# Design review of a minibinder against a bacterial Rad51-like protein

The target was a bacterial protein containing a DNA recombination and repair protein Rad51-like C-terminal domain. Its site combined a helical surface rich in lysine and arginine with a neighbouring strand and loops. Everything said here about binding and contacts came from computed structures, and none of it was measured.

Target sequence, possibly a single domain: MKALSRWLAPLRPGRAALLWGEPLRPLAAAAAAWGVARGAPVLVVDAANRFDPYLLVREARTRGLDPKEALARTRVARAFTSHQLVRLLKEELARELTPGGLALLLGPVSLFYDEQVPLKERRRLFKEMVDTLALIKTRAPILLLQSLLPNGAVNRHFGRMLTPLVEVTGNFGAEPGKRRAGGYPPAPPRLPAACRRPGA

Starting minibinder, 83 residues: MSEEAKEIGELLVEALKVIESILEKAEDEVEELIKEAKSKKTKKKLKKALKGVQEEIFEVIDMSGEVKIKYGLVKVLDEEDEE

Folding the sequences together gives this model.
């Protein structure tokens, strides 16, 4: 987390960053407080139920910020399905984003693993999300924070669809020397996997 | 990353997009065949083929992402990275 401000500092309209790792709740609060400390209104799209206003208050106090002002400058919208997330981005985030603002997306990938939605539809919705974020990015910086996906999650590949959107990606919370190369979770095993070894 | 390496990466990503498009067309055709098939046995075989095509679409997406990182089109930072 100490490196967060260093690589967040170049965020500006036209740039997006994707951070993978744990723990997401403290990082989300630190990122929101970082935005507020720089005078930016912060729009949080919480797709993972990971925004904790108590943690934002603690981060604000640590930075010498008025906690009431930090809360007032931070707006949160929650999405519970992939359809809700895409609608929120297209209809609400674009309209609510103000000059000088920061868009903070929490856990957007996880909603796309709902197998009740057909895979082709989930893939198309994900592409629509990425296209929408690319348009939003021209107006304000975007920070995406995503927990590592569990091994065995079906279609873990969705997270890799974010790579075209971002200029910077990385892992957080990893031990030095054990960090994953590439800022990615590993791809899931392929189906049918009988002739393929894991980890390829 | 050199300017030439980034250009090579961009060209490879563009080639992978062509492959992805071809696979998406195959996905569409197999879906239409599933709708038209009358035999349950044939539909089952086509659904297996569809799953295979969908897996290859994601493989191409994964390859494109890895190429972007390898050729410096996306900067990777670690939490404790030092300059």

In the starting model, the binder's acidic helix 1 faced target K120, R123 and K127. Helix 2 lay against target L119, R123 and the stretch from H157 to P164, and the tail ran along target E167 to T169. Each mutant was made from and compared with the running best, initially this design. All substitutions were in the binder.

1. E31Q/F58V was predicted to diminish binding. E31 in helix 1 had formed a salt bridge with target K120, while F58 in helix 2 had nestled among target L119, R123, H157 and F158. The mutant could not be placed reliably, and losing either the charge or the large aromatic ring may have been responsible.

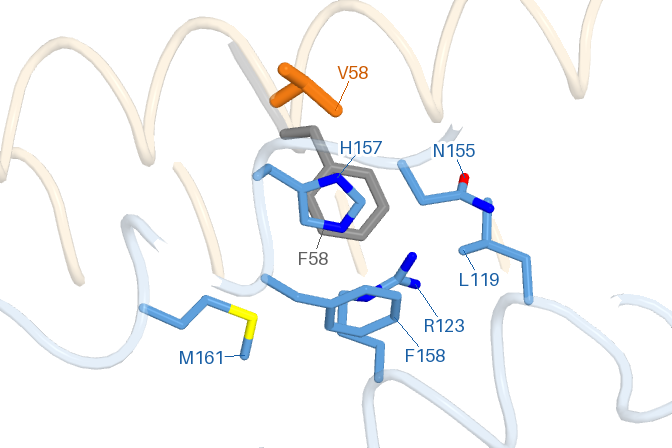
F58V is shown with the old side chain in gray, the new one in orange and target residues, including L119, R123, H157 and F158, in blue. Only one of the repeated predictions is pictured each time, with dashes for its possible hydrogen bonds; a bond that most other predictions lack is treated as absent in the text.

2. I69L/E80S left predicted binding about the same. In helix 2, I69 had rested against target Y184, whereas leucine only grazed target R180. Tail position 80 lost a faint contact with target P176, and binder K68 came off target P164. These contacts appeared dispensable.

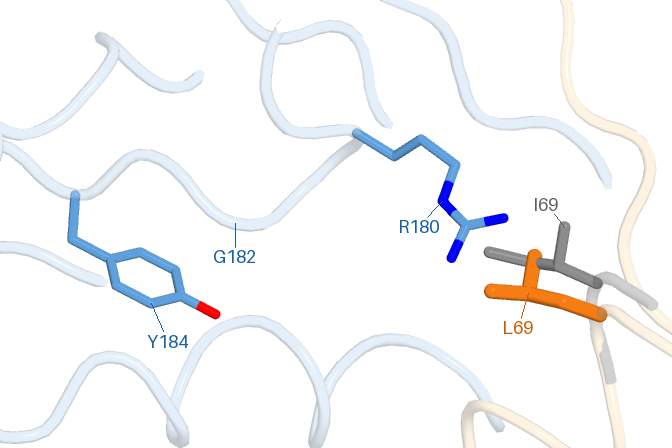
I69L is shown with target R180, G182 and Y184.

3. K75H/E80V made no appreciable difference to predicted binding. Histidine kept the tail's backbone hydrogen bonds with target E167 and T169, plausibly because such bonds do not involve the side chain. V80 found no lasting partner, and the pose shifted, separating binder K68 and I69 from target P164 and Y184, respectively.

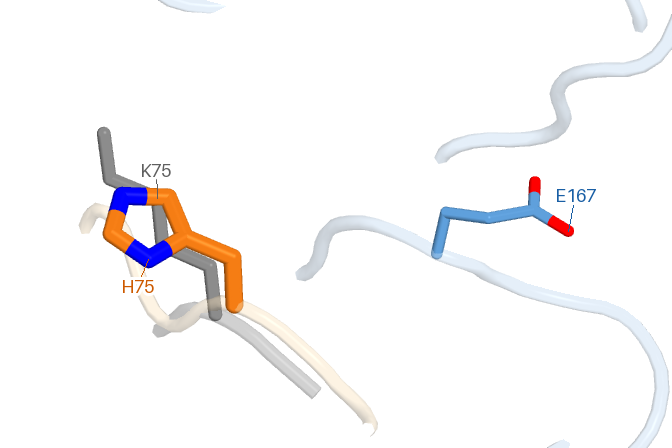
K75H is shown beside target E167.

4. With E56L/E59I, predicted binding was essentially unchanged. Position 56 in helix 2 had no stable target contact before or after. Isoleucine removed the salt bridge from E59 to target R190, suggesting that this pairing contributed little.

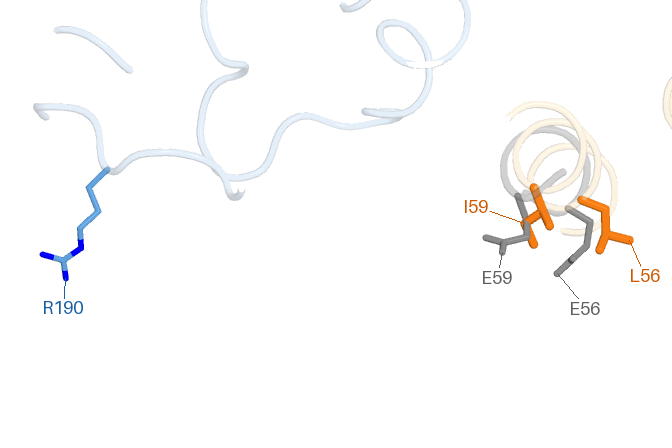
E59I and E56L are shown with target R190.

5. E27M/D78S was predicted to diminish binding greatly. E27 in helix 1 had lain against target K120 and paired with target R123, and D78 in the tail had paired with target R179. No dependable pose emerged. Removing acids from two separate basic patches probably hurt, though their shares could not be separated.

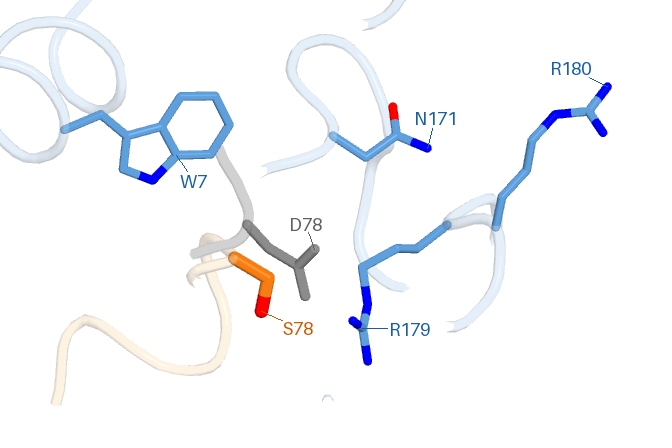
D78S is shown with target W7, N171, R179 and R180.

6. F58Y/E79M diminished predicted binding, and the mutant's placement was uncertain. Tyrosine added a hydroxyl to the ring that had fitted against target L119, R123, H157 and F158, where it may have lacked room or a partner. E79 had only brushed target A3 and R6, but an effect from methionine could not be excluded.

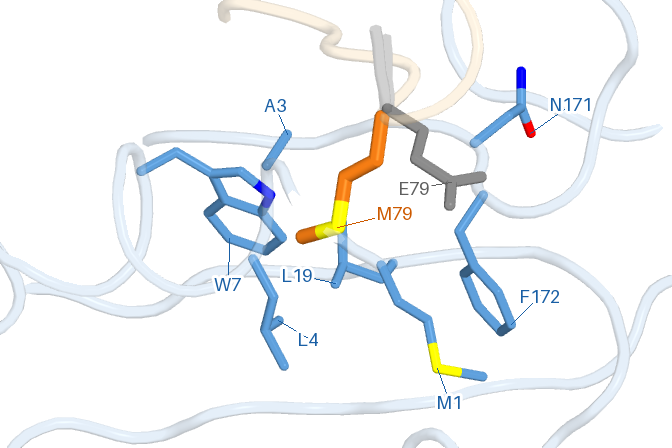
E79M is shown laid onto the earlier design's pose, with target residues including A3, L4 and W7.

7. For I57R/D81T, the prediction was sharply diminished binding, with no trustworthy pose. I57 in helix 2 had leaned on target R123, and D81 in the tail had lightly touched target R6. Placing an arginine against another arginine suggested repulsion or crowding, although the tail also lost a negative charge.

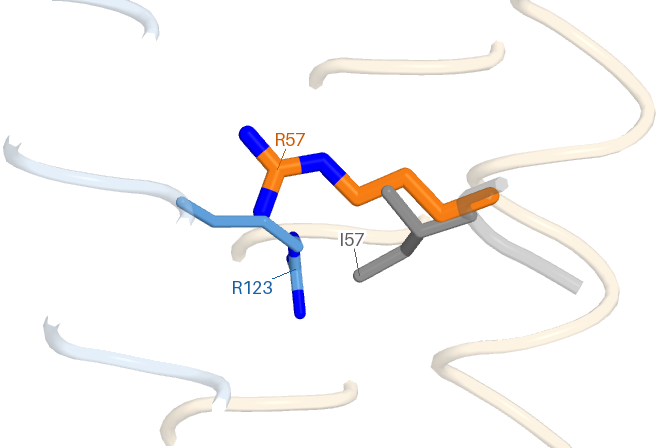
I57R is shown beside target R123.

8. E24D/A49V was predicted to leave binding much as it was. The shorter acid in helix 1 kept its salt bridge to target K127 and added one to target R123, while position 49 stayed out of the interface. Binder E31 and V74 lost packing against target K120 and T169, respectively, possibly offsetting any gain.

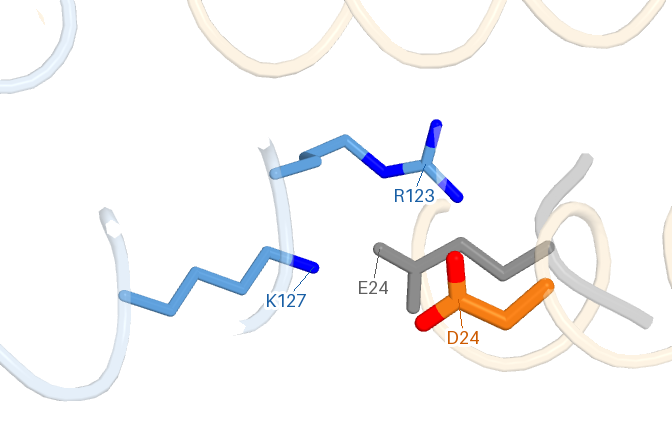
E24D is shown with target R123 and K127.

9. Q54S/F58V was predicted to diminish binding. Both helix 2 side chains had touched target L119, with F58 also reaching target R123, H157 and F158. Shrinking them left the pose unresolved. Together with mutants 1 and 6, this pointed to a need for phenylalanine at 58, although that position was never changed alone.

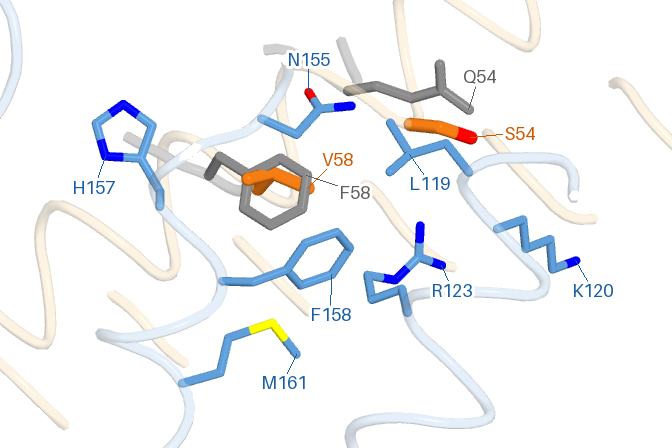
F58V and Q54S are shown with target residues including L119, R123, H157 and F158.

10. E66D/K75R was predicted to boost binding and became the running best. The shorter D66 in helix 2 traded a salt bridge with target R160 for a marginal contact, while R75 preserved the backbone hydrogen bonds to target E167 and T169. Both substitutions conserved charge, and the contacts did not explain the gain.

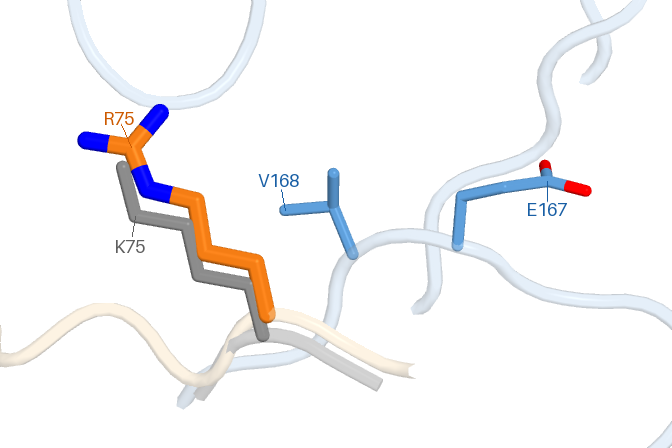
K75R is shown with target E167 and V168.

11. E24Y/L77T greatly diminished predicted binding. E24 had paired with target K127, and L77 in the tail had sat against target W7 and V168 while sharing a backbone hydrogen bond with target T169. The mutant had no reliable pose. The lost acid, the bulky tyrosine or a small polar threonine on a hydrophobic patch could each have contributed.

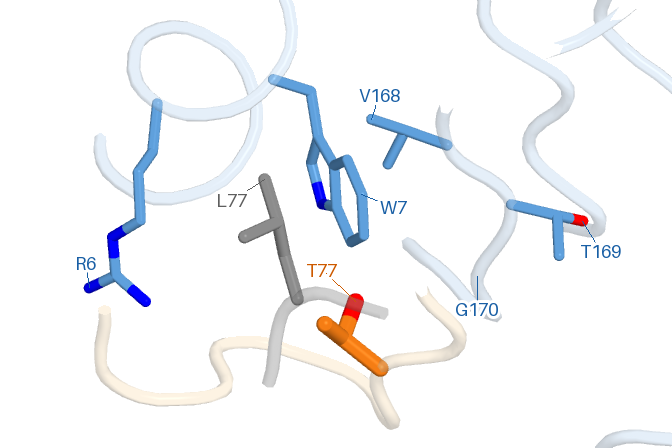
L77T is shown with target residues including W7, V168 and T169.

12. I69N/D81N was predicted to diminish binding. I69 had no persistent contact in the running best, and asparagine there merely skimmed target R197. The pose moved, and the backbone hydrogen bond between position 81 and target R6 faded to a light touch, which may have loosened the tail.

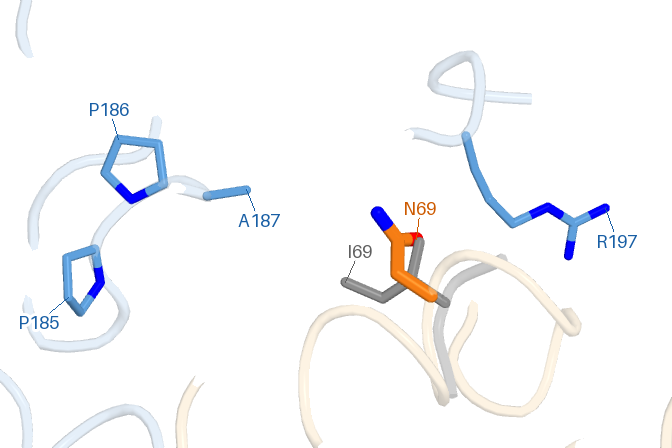
I69N is shown with target P185, P186, A187 and R197.

13. K68R/L77P was predicted to boost binding greatly and was carried forward as the running best. R68 in helix 2 still lay against target T163 and P164. Proline kept the packing with target W7 and V168 but, lacking an amide hydrogen, gave up the backbone bond to target T169. The pose shifted, bringing binder V74 onto target V168. Proline may have stiffened the tail in a useful shape, though neither substitution was tested alone.

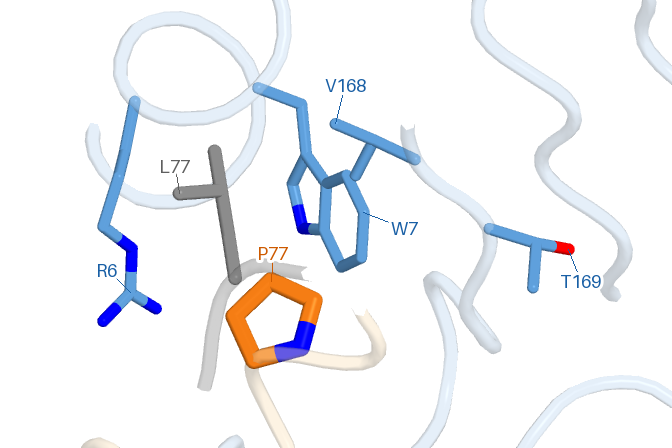
L77P is shown with target R6, W7, V168 and T169.

14. Q54W/V67W had little effect on predicted binding. W54 touched target L119 as glutamine had, and position 67 remained unengaged. In a shifted pose, binder E31 and D62 gained packing against target K120 and R160, respectively, while binder F58 lost target F158. The added bulk on helix 2 brought no evident benefit.

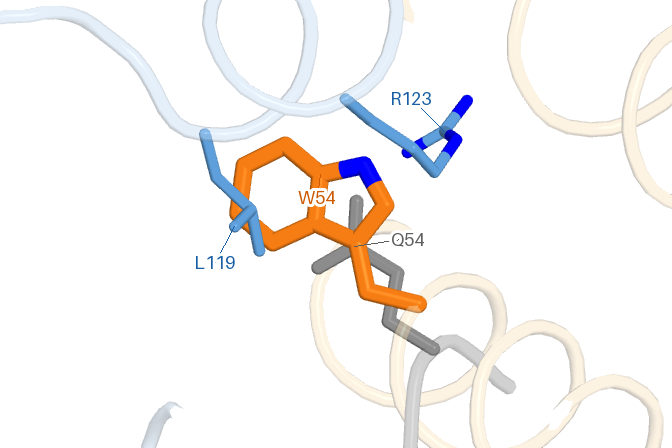
Q54W is shown with target L119 and R123.

15. After R68P/P77L, predicted binding stayed about level, so the running best was retained. P68 touched target P164 but no longer T163. L77 restored the backbone bond to target T169 and lay against target L4 and V168. The pose shifted, with changes including a new salt bridge from binder E24 to target R123 and lost packing between binder F58 and target F158. Since leucine returned without a net cost, proline at 77 appeared not to be essential.

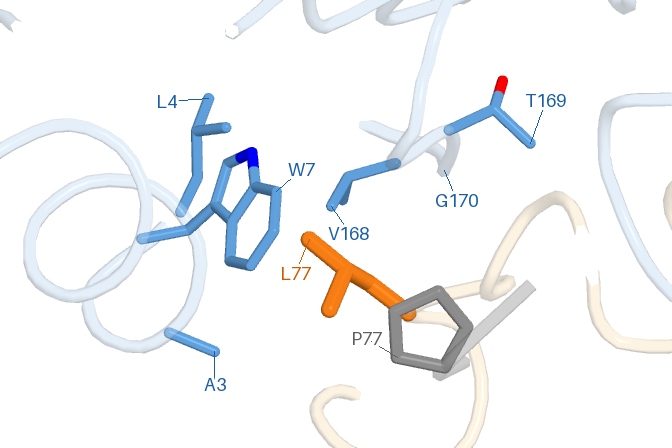
P77L is shown with target residues including L4, W7, V168 and T169.

16. E20A/E59D was predicted to diminish binding. Alanine removed the helix 1 salt bridge to target K127, and the shorter acid at 59 no longer reached target R190. The pose moved, and binder E31 gained packing against target K120. Because mutant 4 had tolerated losing the bridge at 59, E20A seemed the likelier cause, albeit in a different background.

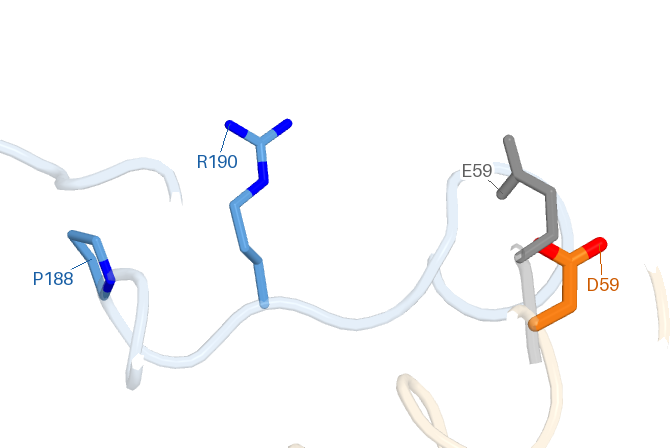
E59D is shown with target P188 and R190.

17. T42E/K70N boosted predicted binding and became the running best. Neither helix 2 position held a stable target contact before or after, so direct contacts offered no explanation. The pose shifted, and both substitutions made the binder more negative, which may have suited the basic target surface.

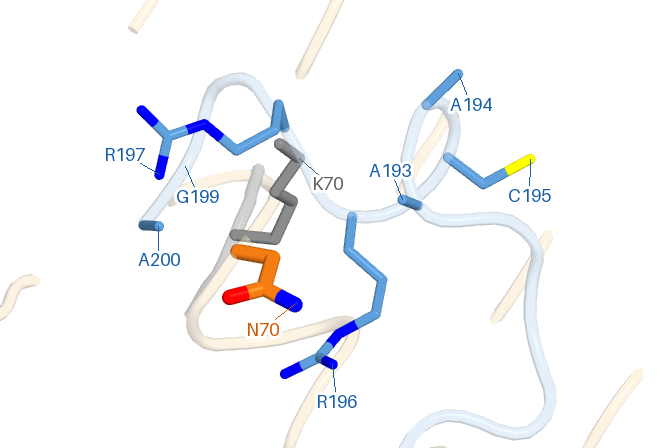
K70N is shown with target residues including C195, R196 and R197.

Mutant 17 was the best design overall. It carried T42E/E66D/K68R/K70N/K75R/L77P, which together were predicted to boost binding greatly over the start.

Final sequence: MSEEAKEIGELLVEALKVIESILEKAEDEVEELIKEAKSKKEKKKLKKALKGVQEEIFEVIDMSGDVRINYGLVRVPDEEDEE

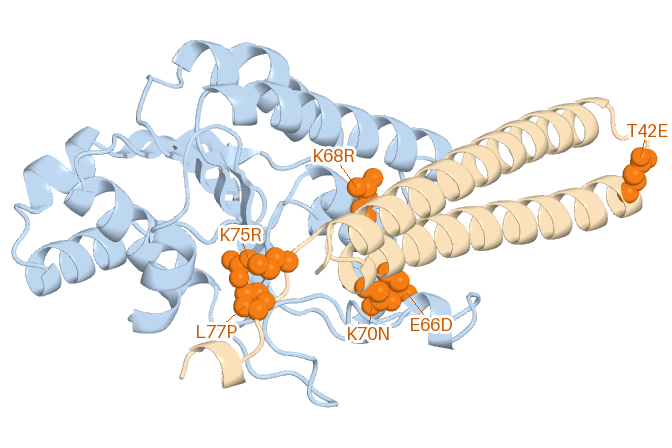
The final complex is shown with the target in pale blue, the binder in pale orange and side chains that differ from the start as orange spheres.

The predictions favored a binder with an acidic face, a hydrophobic centre and a tail paired with the target's strand. In the final model, binder E20, E24, E27, D28 and E31 met target K120, R123 and K127, and aspartate had also served at 24. Binder E59 and D62 paired with target R156, D66 with target R160, and D78 with target R180. At the centre, the preferred residues were phenylalanine at 58 and isoleucine at 57, flanked by binder Q54 and I61, while R68 lay further along against target T163 and P164.

In the tail, position 75 bonded to target E167 and T169 through its backbone and accepted lysine, histidine or arginine. Nonpolar side chains suited the neighbouring patch, with valine at 74 against target V168 and proline or leucine at 77 against target W7 and V168. Although every substitution came paired with another, the predictions argued against removing the acids at 20, 24 or 27, replacing F58 with valine or tyrosine, placing a positive charge at 57, or putting a small polar residue at 77.